Interviewer: What chemical problem does this site on LolB, a bacterial outer-membrane lipoprotein, pose?

Designer: A binder must cover strands where charged, polar and greasy side chains mingle, along with a loop presenting proline and phenylalanine. Structures and outcomes here are computed, so every effect on binding is a prediction rather than a measurement.

Interviewer: The target sequence is: MGAALTTSCASTDPKSEQPVETLPRVPGGLVKWEAKGKASFTHQGATETARFHWARSTPQNDAITVSGPFSVNRQTIERWDDQLIWRDGEQVRPLSDLDPDSPALTALTAIPPEALGRWLLGAQPDSAAWVVDVTEWQAISPWQAPSRVTIRGSGLEIKVIISQWEFSPAP

The starting minibinder is: DKIIKLLIIHLIVFSIYMTIYSIYESIWDEAFEQPPENPESNREYLRFLQELDELFDEIQDFFERIFRRLEREFRRELRRERR

Structure prediction before any mutation:
Amino acid sequence: MGAALTTSCASTDPKSEQPVETLPRVPGGLVKWEAKGKASFTHQGATETARFHWARSTPQNDAITVSGPFSVNRQTIERWDDQLIWRDGEQVRPLSDLDPDSPALTALTAIPPEALGRWLLGAQPDSAAWVVDVTEWQAISPWQAPSRVTIRGSGLEIKVIISQWEFSPAP
Amino acid sequence: DKIIKLLIIHLIVFSIYMTIYSIYESIWDEAFEQPPENPESNREYLRFLQELDELFDEIQDFFERIFRRLEREFRRELRRERR
């Protein structure tokens, strides 16, 4: 009995693939990252789904690209500090031209994109009006990062699946 | 006639691409409705979705190159007929 236990001590090396939950969580305030995936926006029974590429290149700058069937028909919402710019192809257009009944527009109006991006990283909202639930995590070395996020508040439900993360920390 | 042939080819290529796009979207719609039951399944499913996206990006790039070529040929034929 003791010899068998001593032999099993040789297997105490925790080299097993490190479960995701043992990795440190990605910082919610990370200043440079990219995420690709799909989001589902539901508001008042209407649901929109969109493939997205979200790039935060500096603390002041986001580019959120929503893809249609062709990349040339992409719509981009850019954040420059407090300002949002809608880019439709080569043209910059006012946000007021967007469909006011769109669940996705309703979400972007109700949630500042700076905060929404931090919630995708796993940060919790400052307000009790919003519930952010990271339902699944994935290993993106050296961190665990969200793979499924559900956001609820203001009559909105947003479900996000993030299939790719890129983290580009500066030195 | 040549312009008509280019339009027909464009419609055929467009229809094929839109069918592929619809299949891609259906797979993602299922992803939202059926979350994985355990962490191992989630990891493999996300890898599948990532590989699907990479494949679709390559397909999208291929078809966009075809569409750009068809557009250039169409504009060339319009210029030739206007001379």

How do they meet?

Designer: The binder's first helix lays aromatic rings against the target's P69 and F70 loop and its strands around K38 and I161. The second helix adds mostly polar contacts. Every change is to the binder, and each mutant is built on and compared with the best design so far.

Interviewer: What happens with E25D and E64Q, one in each helix?

Designer: Predicted binding is about the same, so neither stays. The shorter D25 still forms a salt bridge with target K38. Q64 trades hydrogen bonds to target S71 for one to the V72 backbone, perhaps an even exchange.

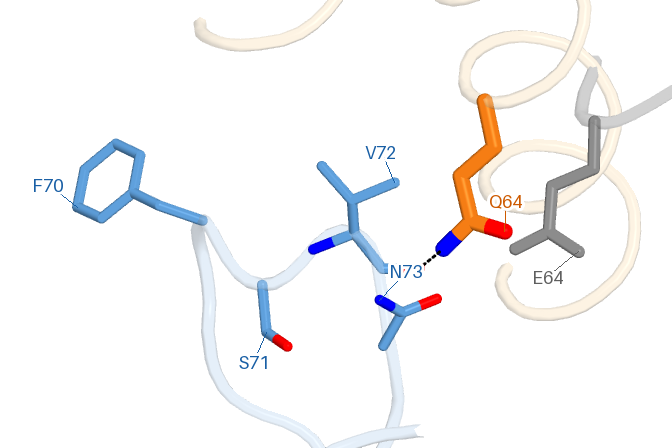
E64Q beside target F70, S71, V72 and N73, with the old side chain gray, the new one orange and target residues blue. Throughout, dashed lines are the polar contacts of just the one model drawn; the text counts only contacts that most of the models share.

Interviewer: And Q50R with E71R, both in the second helix?

Designer: That is a large predicted gain, and both carry forward. Q50 rested against target Q164; the longer R50 also lies against S163 and hydrogen-bonds to its backbone. Position 71 has no lasting contact either way, which makes R50 the likelier cause, though it isn't isolated. Meanwhile, binder D29 replaces E25 as the partner of target K38.

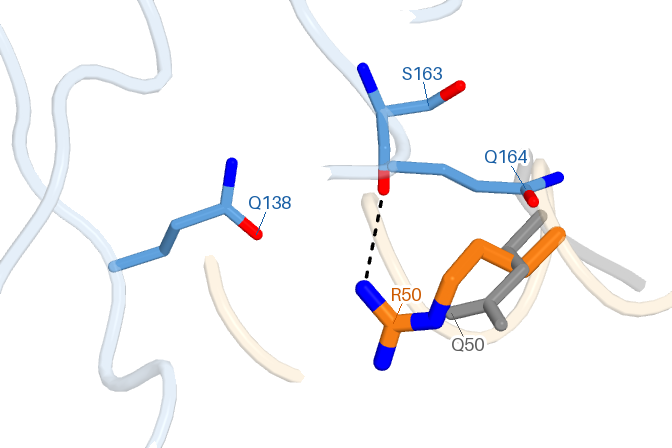
Q50R with target Q138, S163 and Q164.

Interviewer: What about Y24V and D53M?

Designer: The mutant comes out far behind in the prediction and is dropped. Y24 hydrogen-bonded to target R51, and D53 formed a salt bridge with it. Neither replacement suits that arginine's polar tip, but the binder can no longer be placed reliably, so the explanation is tentative.

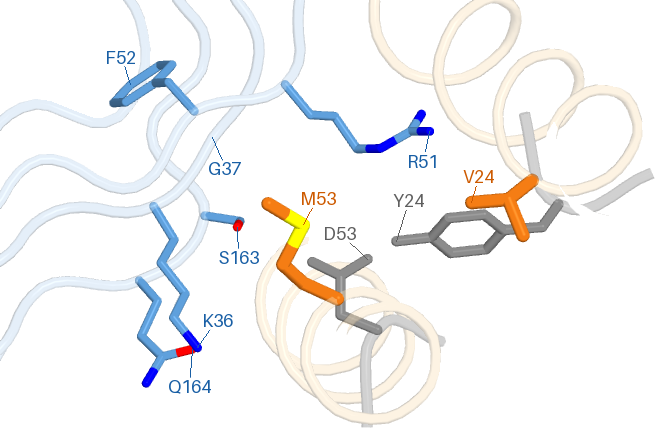
Y24V and D53M near target R51, F52, S163 and Q164.

Interviewer: How do D29R and Y45Q fare?

Designer: They are predicted to bind better, and both join the best design so far. In the second helix, Y45 lay against target I161, whereas Q45 hydrogen-bonds to R148. In the first, R29 gives up the bridge to target K38, but binder E25 reclaims it and bonds to target T49, while binder W28 returns to I161. The benefit may lie in this rearrangement.

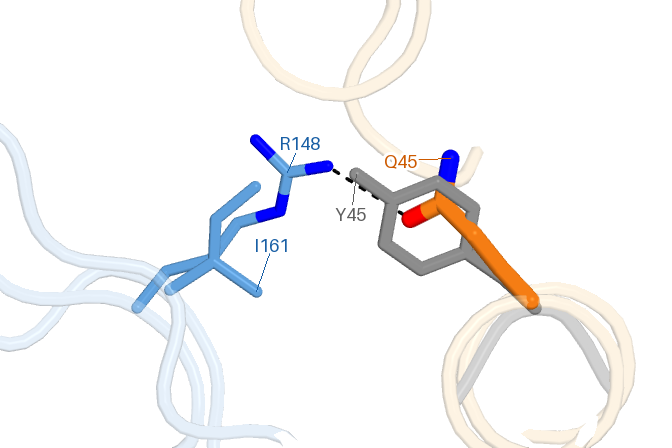
Y45Q with target R148 and I161.

Interviewer: Now E25D with P39R, early in the second helix?

Designer: Predicted binding is weaker, so both are discarded. D25 keeps its links to target K38 and T49, and R39 adds a salt bridge to target E21 where proline had no steady partner. These contacts don't explain the loss.

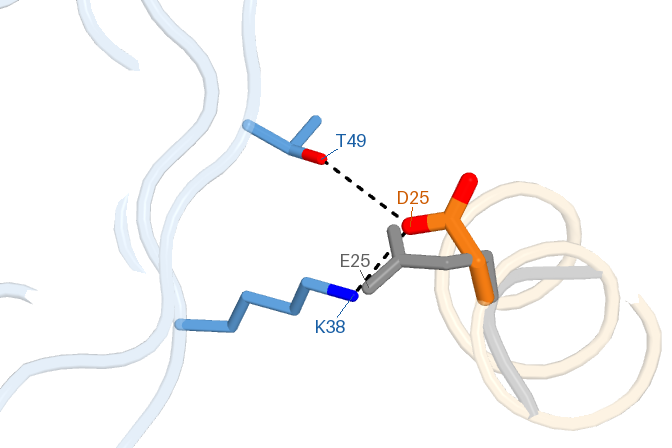
E25D with target K38 and T49.

Interviewer: What of Q34N, in the connecting loop, and E64R?

Designer: The prediction is essentially level, and neither is kept. Residue 34 only grazes target R148 in either form. R64 merely brushes target S71, suggesting that the glutamate's hydrogen bonds there are dispensable.

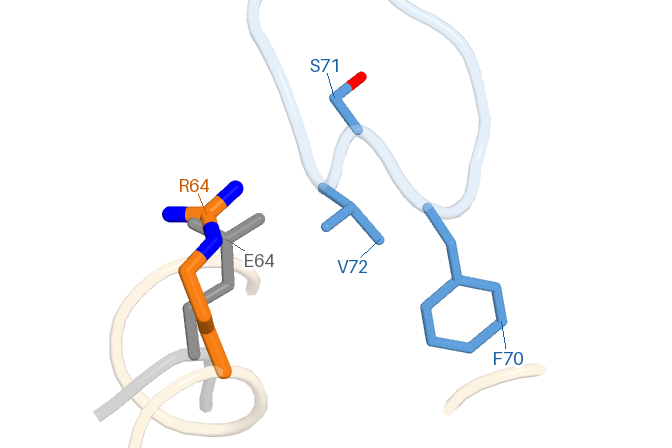
E64R beside target F70, S71 and V72.

Interviewer: And R50E with E64I?

Designer: A predicted loss, so they are set aside. E50 hydrogen-bonds to target Q164 but loses S163; a carboxylate cannot donate to a backbone carbonyl as arginine can. I64 loses hold of target S71. Since the previous mutant tolerated losing those bonds, I suspect position 50 more.

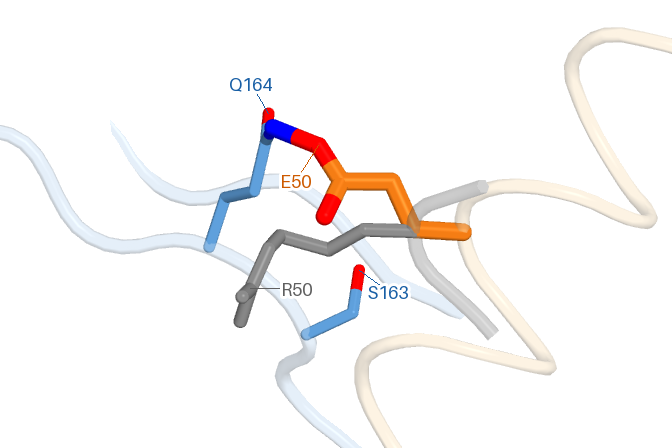
R50E with target S163 and Q164.

Interviewer: What do F14H and R50N do?

Designer: Predicted binding hardly moves, and the best design so far stands. In the first helix, H14 sits against target F70 as phenylalanine did. N50 hydrogen-bonds to target S163, backbone included, so a hydrogen-bond donor may matter more here than positive charge.

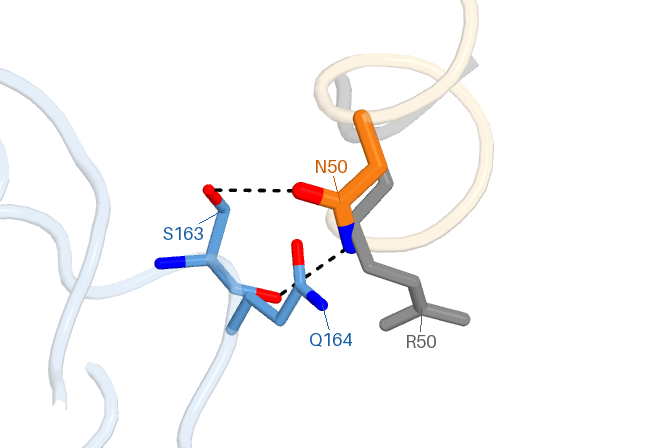
R50N with target S163 and Q164.

Interviewer: How about Y24L and L46R?

Designer: This mutant is predicted to bind far worse and is rejected. L24 loses tyrosine's hydrogen bond and packing with target R51. L46 nestled against target Q138 and S147, whereas the long, charged R46 reaches the A139 backbone. The binder shifts, and its Y17 loses a bond to target P69. Either change could be responsible.

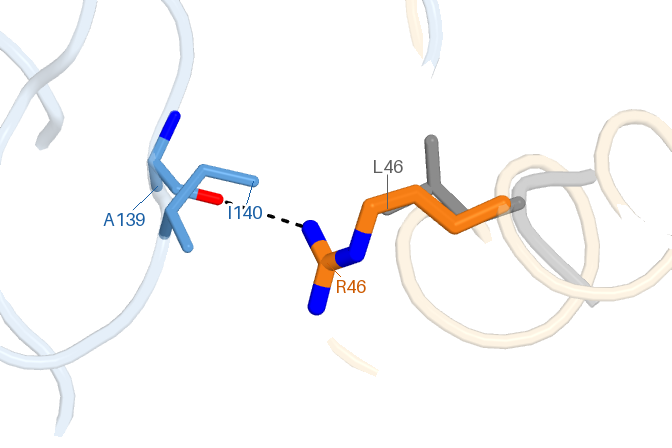
L46R near target A139 and I140, with the old binder laid onto the new pose.

Interviewer: Then W28Y and Q60D, one per helix?

Designer: They come out behind in the prediction, and neither stays. Y28 still meets target K38 and I161, with a smaller ring. D60 swaps a hydrogen bond to the target P69 backbone for one to S71 and salt bridges with R51 and R74. Binder Y17 also loses its P69 bond, so the new charge pairs may come at the expense of fit.

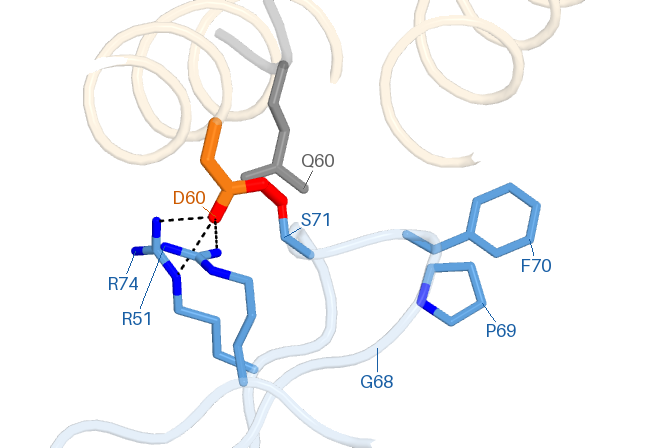
Q60D with target R51, P69, S71 and R74.

Interviewer: What follows from E25S and E64Y?

Designer: Weaker predicted binding, so both are dropped. Serine, short and uncharged, loses target K38 and T49. Y64 leans on target V72 instead of bonding to S71, and binder Y24 loses its hydrogen bond to target R51. The missing acid is a plausible cause, but not a proven one.

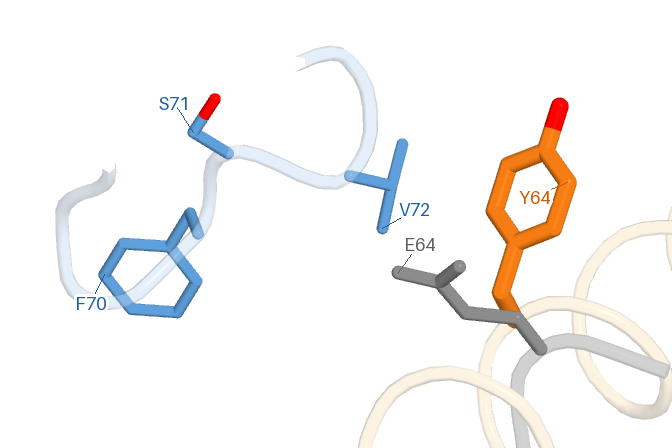
E64Y beside target F70, S71 and V72.

Interviewer: And N42I with Q60M, both in the second helix?

Designer: There is no clear predicted difference, and neither is adopted. I42 trades a hydrogen bond to the target W137 backbone for packing against E136, while M60 lets go of target P69. Both bonds look expendable, though new contacts elsewhere may compensate.

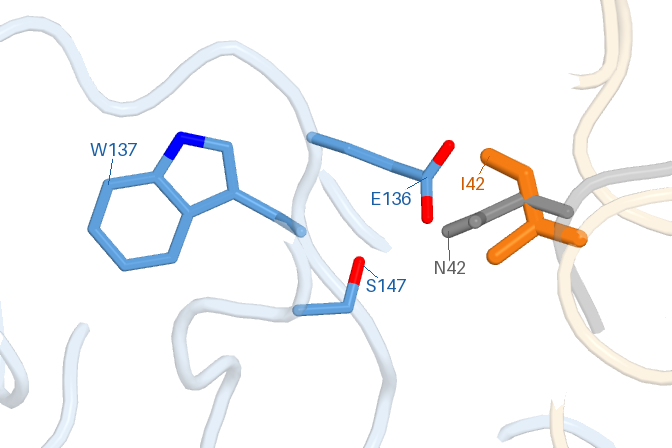
N42I with target E136, W137 and S147.

Interviewer: What about Y24L paired with Q60R?

Designer: The predicted loss is large, and the pair is discarded. L24 again fails to engage target R51. R60 abandons the target P69 backbone and brings positive charge close to R51 and R74, which probably repel it.

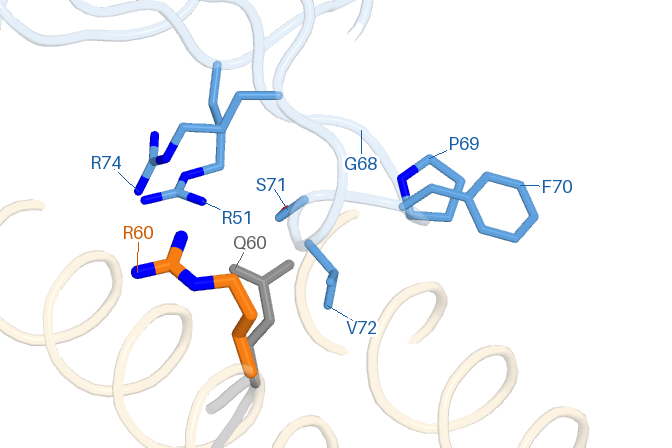
Q60R with target R51, P69, F70 and R74.

Interviewer: How do Y21I and F67V compare?

Designer: About even in the prediction, so nothing carries forward. In the first helix, I21 covers target P69 and F70 where tyrosine covered G68 and P69. In the second, the smaller V67 loses touch with target F70. Nonpolar cover of this loop seems achievable in several ways.

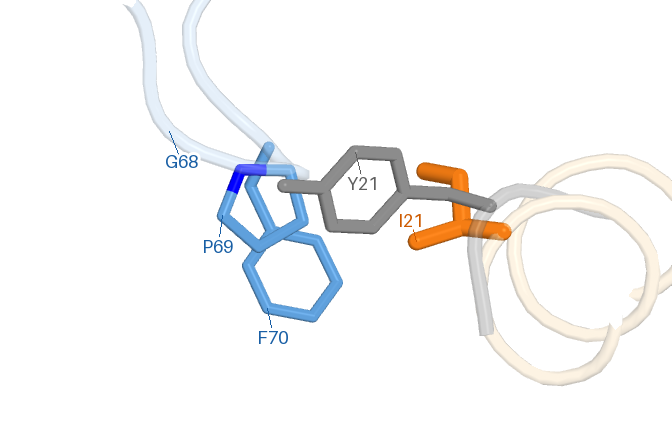
Y21I with target G68, P69 and F70.

Interviewer: And W28Y with R43L?

Designer: The mutant is predicted to bind worse and isn't kept. Position 43, in the second helix, has no stable target contact before or after. Y28 retains target K38 and I161, but binder R50 stops packing against target S163, as in the other W28Y mutant. Tryptophan's broader ring may seat the binder better.

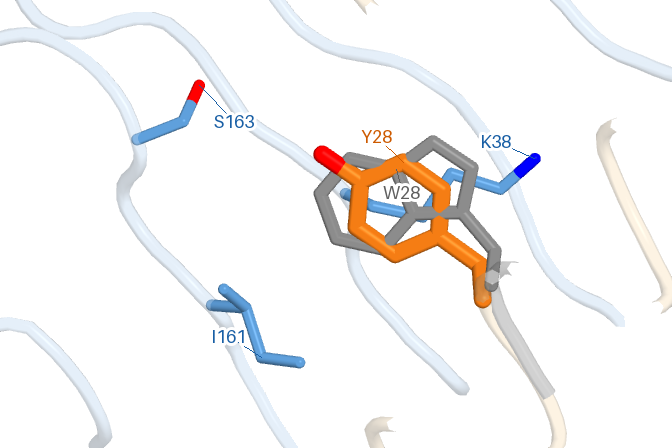
W28Y with target K38, I161 and S163.

Interviewer: Which design is best overall?

Designer: The one carrying D29R, Y45Q, Q50R and E71R. It has a confidently modelled interface and is predicted to bind far better than the start.

Its sequence is: DKIIKLLIIHLIVFSIYMTIYSIYESIWREAFEQPPENPESNREQLRFLRELDELFDEIQDFFERIFRRLRREFRRELRRERR

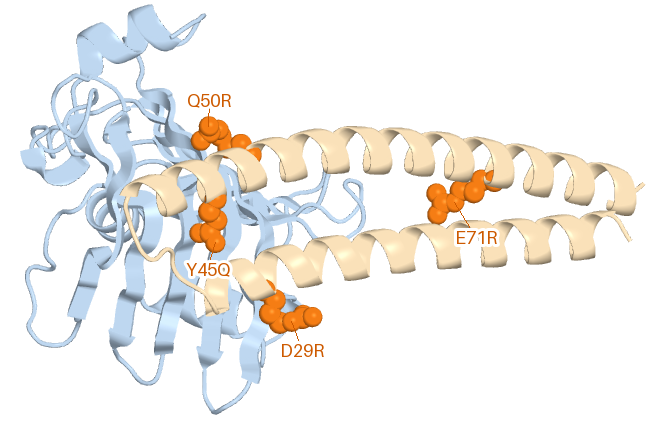
The final complex, with the target pale blue, the binder pale orange and side chains that differ from the start as orange spheres.

Interviewer: So what does this target want?

Designer: The predictions favor tyrosine at binder position 24 against target R51, an acid at 25 for target K38, and tryptophan at 28 over target K38 and I161. Every mutant lacking Y24 falls far behind, although each has a second change. Position 50 suits a donor to the target S163 backbone, either arginine or asparagine. The favored design also has binder Q45 bonding to target R148, and L46 against target Q138 and S147.

Binder F32 on the strands, Y17 on the loop and D57 at target R51 contribute contacts but are never varied. Positions 14, 21, 42, 64 and 67 tolerate some substitution. The predictions argue against aliphatic residues at 24 and, less firmly, an acid at 50, arginine at 46 or either charge at 60. Extra salt bridges alone do not ensure stronger predicted binding.